# Designing a minibinder for a glutaredoxin domain-containing protein

The target is a glutaredoxin domain-containing protein from Actinomycetes.

Target sequence: MPDLTRTMSHRDDALRVVMWTKPGCAACARTEKLLTRHDVPVLEEDMTAEILQFAADMGFREAPVVLGVRPDGTSTWWAGLDFTRIAEFVGLARKERDHV

Starting binder sequence: SFRERLERAVREAQDFVRKIARDLDINREYIEKALEEAKKFGENPTRRNFPRLYRAAKPIRVELGEKGHEDYRKRLVQHLADLYPFAIQ

Computed backbone of the complex, before any changes:
């Protein structure tokens, strides 16, 4: 049986990405396509007023706003189209698949 | 473990709120409310409870900005942002 703690608790040891997006956002569409094409788990959410204020407080002025959670429980936030971060999480997803 | 990391992150956020109170003359009622909401988040870290905490800290963030304490304000926001991952599933 796989480790059930990854499915039964608040897990920050599972690779995942949350994206907050807006309609008509090319950077959002590109980010989502690159991540999902390479099997990064992505949860997309609409940009609410509360999230917009939170992002502004963090100094972000672009869409998408992205939270990446790494398998070791660490996380990073970014905004806009960020190929370095996308490549990092694509690489992490590849490593997760290679652990058989 | 998840619980240990959560408890540490909550404690670090609370410690920073207490540092704000010690270093700056910020309204004590705002400080007390933020500490209480951080404790509640640590007990039940949900996507519903994170916005409660973040809103509770707003008067502190506003006062820090008005008084020109941008380093403290940005650090407070970062401590709160570090809690968000515990609320997602």
């Amino acid at each position: 049986m796989p480790d059930l703690t990854r499915t039964m608790s608040h897990r920050d040891d599972a690779l995942r990405v949350v994206m907050w997006t807006k309609p008509g956002c090319a950077a959002c569409a590109r980010t989502e396509k690159l991540l999902t094409r390479h099997d990064v788990p992505v949860l997309e959410e609409d940009m609410t007023a509360e999230i917009l204020q939170f992002a502004a407080d963090m100094g972000f002025r672009e869409a998408p706003v992205v939270l990446g959670v790494r398998p070791d429980g660490t996380s990073t936030w970014w905004a806009g189209l960020d190929f370095t971060r996308i490549a990092e999480f694509v690489g992490l997803a590849r490593k997760e698949r290679d652990h058989v | 473990s998840f619980r240990e990391r959560l408890e540490r992150a909550v404690r670090e956020a609370q410690d920073f709120v207490r540092k704000i109170a010690r270093d700056l003359d910020i309204n004590r009622e705002y400080i007390e409310k933020a500490l209480e909401e951080a404790k509640k988040f640590g007990e039940n870290p949900t996507r519903r409870n994170f916005p409660r905490l973040y809103r509770a800290a707003k008067p502190i963030r506003v006062e820090l900005g008005e008084k020109g304490h941008e380093d403290y304000r940005k650090r407070l926001v970062q401590h709160l942002a570090d809690l968000y991952p515990f609320a997602i599933q």

All structures and binding effects described here are computed, and none has been measured.

## Helices 3 and 4 around the target's F54

Trial 1 makes the mutation P51W in binder helix 3, where the proline rests against the target's E50. How would you rate it as a change to binding?

Result: Most likely very beneficial, with a large predicted gain. W51 keeps the contact with E50 and also reaches the target's I51 and F54. Its broad ring probably covers hydrophobic surface that proline is too small to reach. P51W enters the working design.

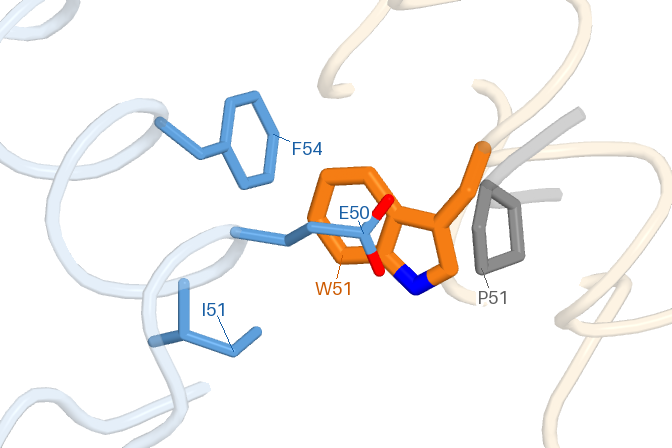
P51W beside the target's E50, I51 and F54, with the old side chain in gray, the new one in orange and target residues in blue. Dashes in these pictures mark polar contacts in a single prediction; only those that persist from model to model count as bonds in the text.

Trial 2 combines R55D and A81I. The binder's R55 forms a salt bridge with the target's E50, while A81 lies against the target's F54 and W77 and hydrogen bonds to W77 through its backbone. Does the pair favour binding or disfavour it?

Result: It strongly disfavours predicted binding and is dropped. D55 makes no lasting contact, I81 touches the same rings without the hydrogen bond, and the binder's F50 leaves the target's F54. An acid near E50 may be repelled, or a branched side chain may crowd the space that alanine fits. The trial cannot separate these causes.

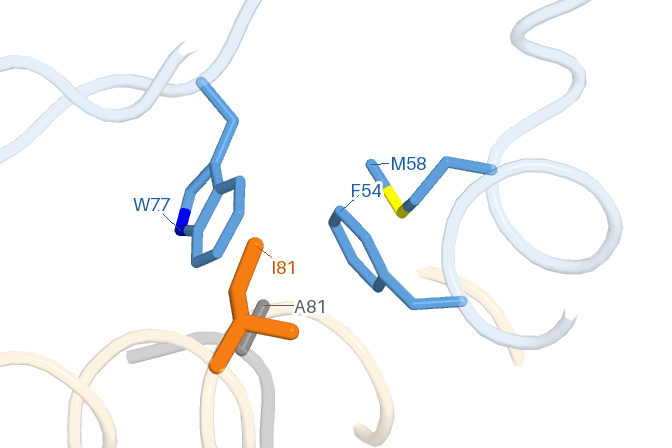
A81I with the target's F54, M58 and W77.

## Helix 1 and the surroundings of the target's D57

Trial 3 tries D15E in binder helix 1, where the aspartate has no stable contact with the target. Is this variant better than the working design, worse or the same?

Result: The same, by prediction. E15 keeps the charge and is no more engaged with the target, so D15 stays.

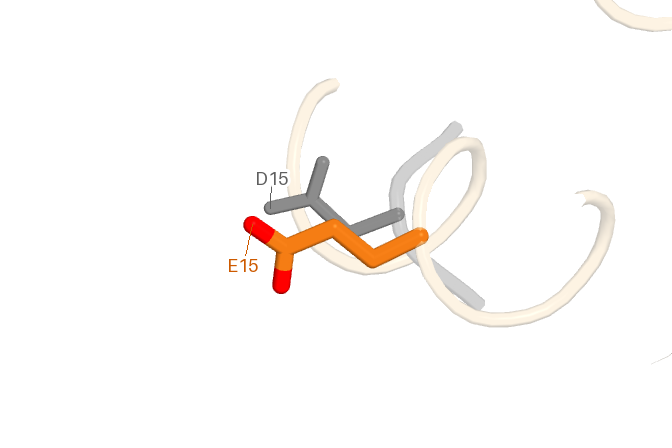
D15E, with no target residue near enough to draw.

Trial 4 makes R73K in binder helix 4, where the arginine only grazes the target's D57. If you were ordering this variant, would you expect better or worse binding?

Result: Neither; predicted binding is about the same. K73 has no persistent contact, but there was probably little to lose. R73 stays.

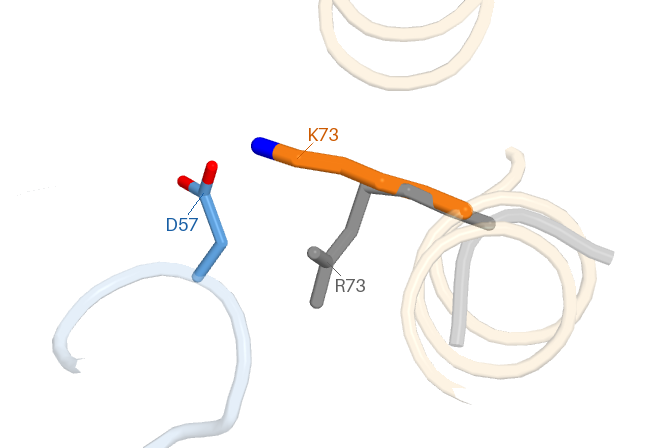
R73K near the target's D57.

Trial 5 introduces F16H in binder helix 1, replacing a ring that does not engage the target. How would you rate it?

Result: Neutral, most likely. The more polar histidine also stays off the interface, which may be why the prediction hardly moves. F16 stays.

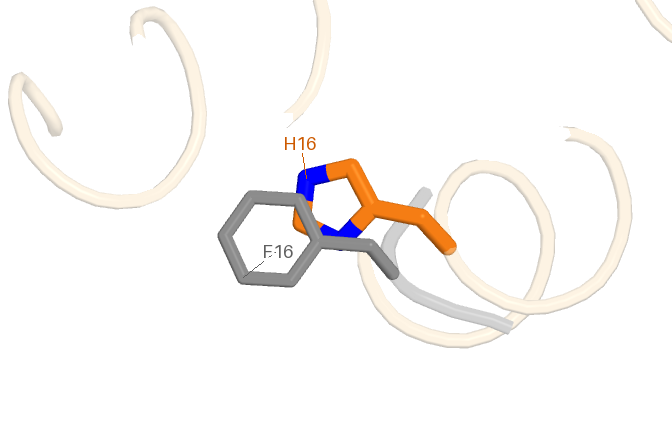
F16H, with no target residue within drawing range.

Trial 6 makes R61L in binder helix 3, where the arginine forms a salt bridge with the target's D57. Does this favour binding or disfavour it?

Result: It favours predicted binding, and R61L joins the working design. L61 only brushes D57, and the binder's A81 loses touch with the target's F54. However, the binder's Y54 now lies against the target's Q53 and hydrogen bonds to the backbone of Q53 and F54. Removing the arginine may let helix 3 settle more snugly, which could outweigh the lost salt bridge.

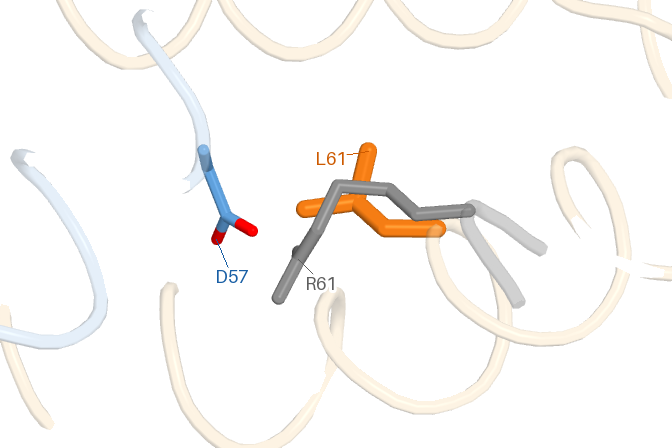
R61L next to the target's D57.

## Around the edges of the binding face

Trial 7 tests P59K in binder helix 3, where the proline makes no regular contact with the target. Is the variant better, worse or the same?

Result: The same, as modelled. K59 finds no partner, and a hydrogen bond from the binder's R73 to the backbone of the target's D57 disappears at no evident cost. P59 stays.

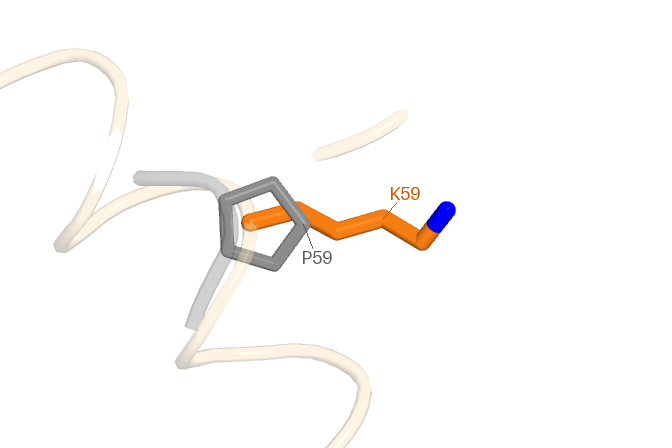
P59K, with no target residue close enough to show.

Trial 8 makes F2L near the binder's N-terminus, where the phenylalanine leans on the target's D12. Would you order it expecting better or worse binding?

Result: Neither; the computed outcome is about level. L2 gives up the contact, suggesting that a nonpolar ring gains little from this acidic loop residue. The mutation is set aside.

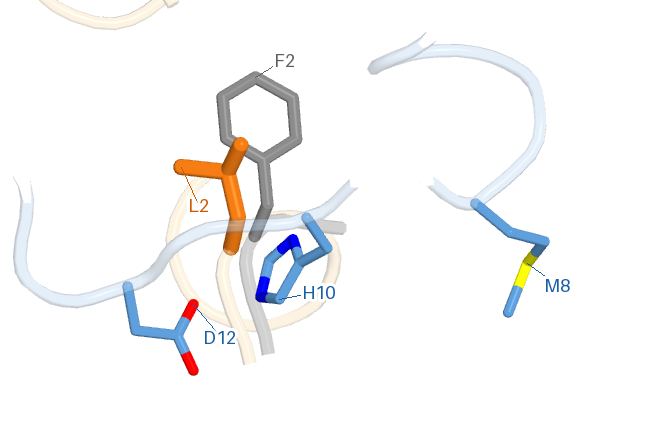
F2L with the target's M8, H10 and D12.

Trial 9 tries A38I in binder helix 2, where the alanine is clear of the target. How does it rate as a modification?

Result: Most likely neutral for binding. The larger isoleucine still has no lasting target contact, so its added hydrophobic surface probably contributes nothing to the interface. A38 stays.

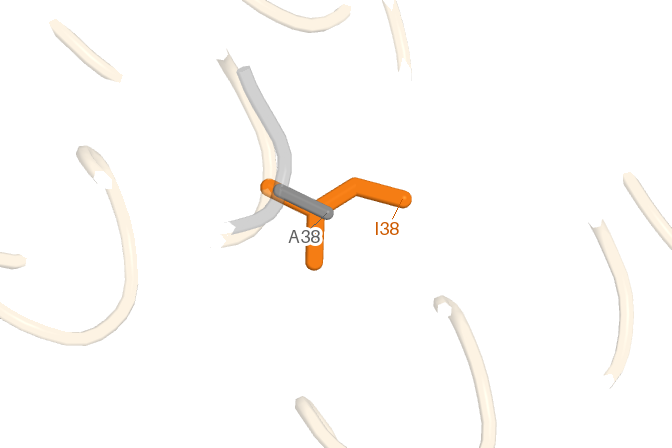
A38I, with no target residue near enough to appear.

Trial 10 makes G65K in binder helix 3, at a glycine with no stable target contact. Does it favour or disfavour binding?

Result: Neither, the prediction suggests. K65 does not engage the target. Elsewhere the binder's Q89 loses a hydrogen bond to the target's R16, a change that the contacts at position 65 do not explain. G65 stays.

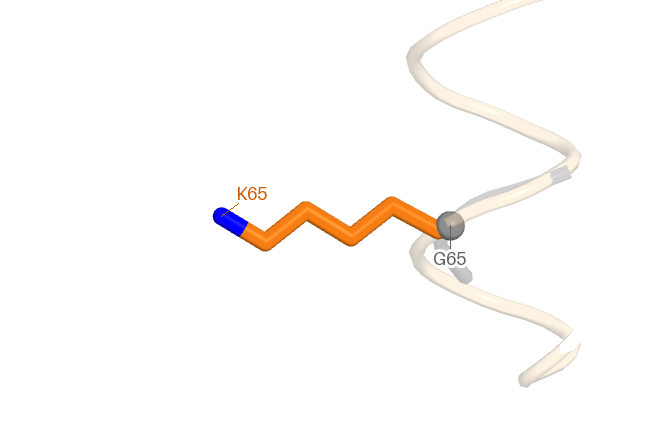
G65K, drawn without target residues because none is close.

## The target's strands and the binder's two ends

Trial 11 introduces P85T in binder helix 4, where the proline sits against the target's L67 and S75. Is this better than the working design, worse or the same?

Result: The same, in the model. T85 touches the target's V69 and S75 and hydrogen bonds to S75, while the binder's I88 picks up L67. Meanwhile the binder's Y54 loses its bond to the target's F54 backbone, and R55 loses its salt bridge with the target's E50. Gains and losses may cancel, and P85 stays.

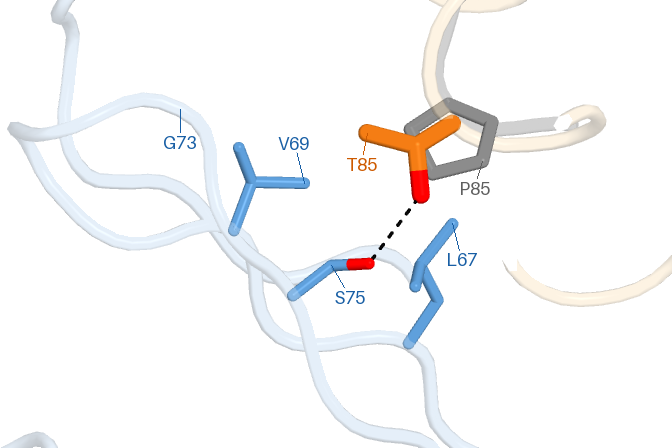
P85T among the target's L67, V69, G73 and S75.

Trial 12 makes Y84W in binder helix 4, where the tyrosine nestles against the target's W20, L67 and W77. Before ordering it, would you expect binding to improve or drop?

Result: Neither; it is predicted to stay about the same. W84 keeps those partners and adds the target's F54, while the binder's Y54 loses its bond to that residue's backbone. The hydrophobic patch seems to accept a larger ring without rewarding it. Y84W is not kept.

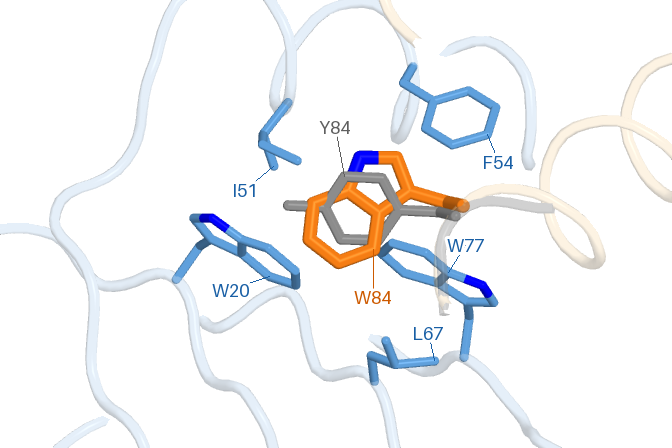
Y84W with the target's W20, I51, F54, L67 and W77.

Trial 13 pairs R73M with Q89L. In the working design, the binder's R73 hydrogen bonds to the backbone of the target's D57, and its C-terminal Q89 hydrogen bonds to the target's R16. How would you rate the pair?

Result: Neutral, most likely. M73 makes no steady contact, L89 only skims R16, and the binder's Y54 again loses its bond to the target's F54 backbone. These hydrogen bonds appear dispensable, perhaps because water can replace them. Neither mutation is kept.

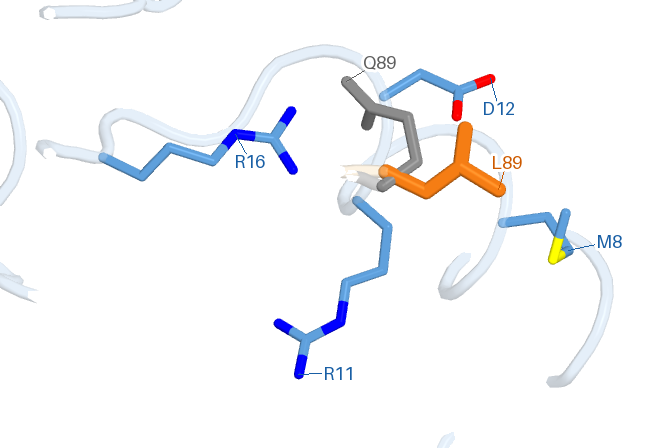
Q89L with the target's M8, R11, D12 and R16.

Trial 14 combines F2R and Y84F. The binder's F2 touches the target's D12, and Y84 lies against the target's W20, L67 and W77. Do these mutations favour binding or disfavour it?

Result: They favour it in the prediction, and both enter the working design. R2 forms a salt bridge with the target's D13, although it also sits near the like-charged R16. The binder's R5 now rests against the target's G73 and hydrogen bonds to the backbone of D12 and G73. F84 keeps the tyrosine's partners. The binder's Y54 loses its bond to the target's F54 backbone, A81 stops pressing against W77, and Q89 loses its earlier bond to R16.

Arginine plausibly suits the acidic loop, and a ring without a hydroxyl may suit the hydrophobic patch. Neither mutation is tested alone, so the credit belongs to the pair.

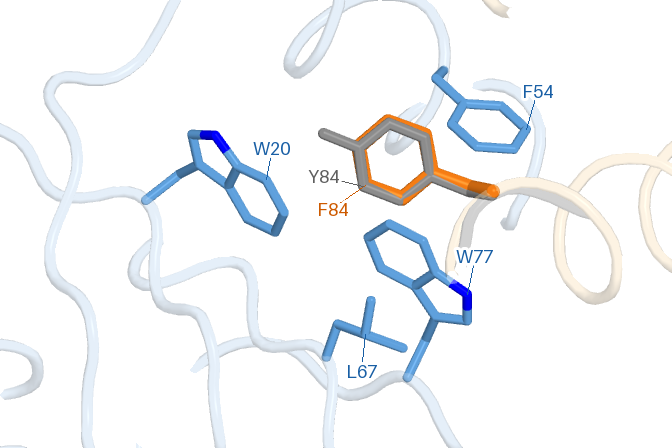
Y84F against the target's W20, F54, L67 and W77.

Trial 15 makes Q89I, at a binder residue that now hydrogen bonds to the target's R16 through its own backbone. Is the variant better, worse or the same?

Result: The same, as computed. I89 retains the bond, which makes sense for an interaction that does not use the side chain. Q89 stays.

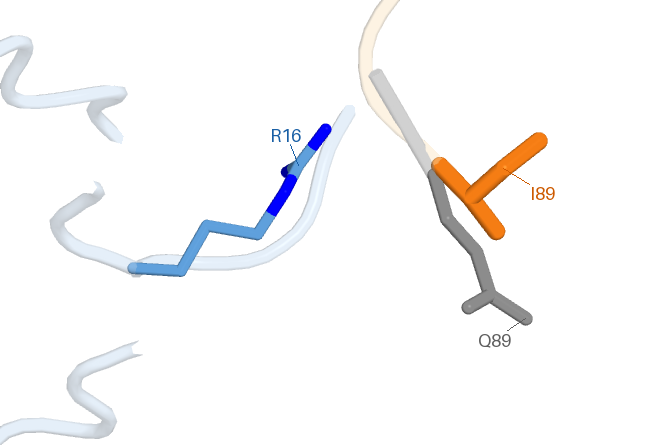
Q89I beside the target's R16.

## The start of helix 3

Trial 16 tries F50M, replacing a binder ring that rests on the target's F54. If you ordered it, should you expect better or worse binding?

Result: Neither; modelled binding is about unchanged. M50 has no lasting contact, but the binder's F84 shifts from the target's L67 to F54. The binder's Y54 regains its bond to the F54 backbone and A81 returns against W77, while R73 lets go of D57. These adjustments may compensate for the missing ring. F50 stays.

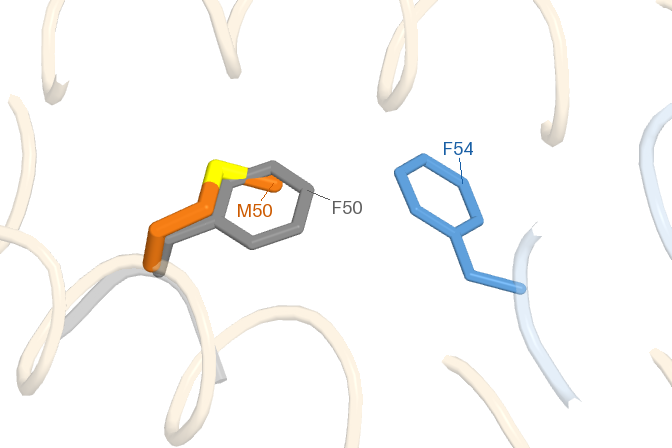
F50M next to the target's F54.

Trial 17 makes R47N, where the binder's arginine forms a salt bridge with the target's E45. How would you rate this change?

Result: Most likely neutral. N47 does not hold on to the target. The binder's F84 gains contact with the target's F54, Y54 loses its bond to the Q53 backbone, and P85 leaves S75. The salt bridge seems to be worth little overall, and R47 stays.

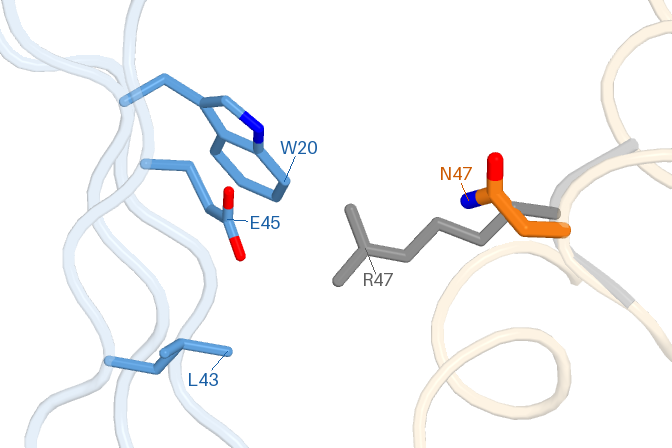
R47N with the target's W20, L43 and E45.

## What the target wants from a binder

The best design carries F2R, P51W, R61L and Y84F. It is predicted to bind far better than the starting design, and its interface is modelled with confidence.

Final binder sequence: SRRERLERAVREAQDFVRKIARDLDINREYIEKALEEAKKFGENPTRRNFWRLYRAAKPILVELGEKGHEDYRKRLVQHLADLFPFAIQ

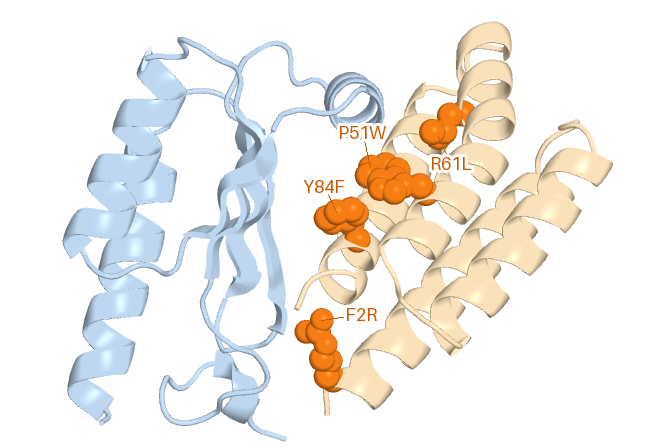
The whole final complex, with the target in pale blue, the binder in pale orange and side chains that differ from the start as orange spheres.

Above all, the predictions favour covering the target's hydrophobic surface. Tryptophan at binder position 51, spanning the target's E50, I51 and F54, gives the largest gain from a single mutation. Position 84 suits an aromatic ring against the target's W20, L67 and W77, with no advantage from enlarging tyrosine to tryptophan. The binder's Y54, V77 and L80 line the target helix from Q53 to M58, and proline or threonine serves at 85.

Charge appears useful only in places. The predictions favour leucine over arginine at binder position 61, where the target's D57 still has the binder's Y54 and K58 as partners in the final model. The binder's R2 and R5 complement the target's D12 and D13, though the gain with R2 is seen only alongside F84. The salt bridge from binder position 47 and the side-chain hydrogen bonds from 73 and 89 look optional, and the mutations tried away from the interface bring no predicted benefit.

The combination to avoid is aspartate at binder position 55 with isoleucine at 81. Until the two are tested separately, the predictions favour keeping acid away from the target's E50 and keeping position 81 small beside the target's F54 and W77.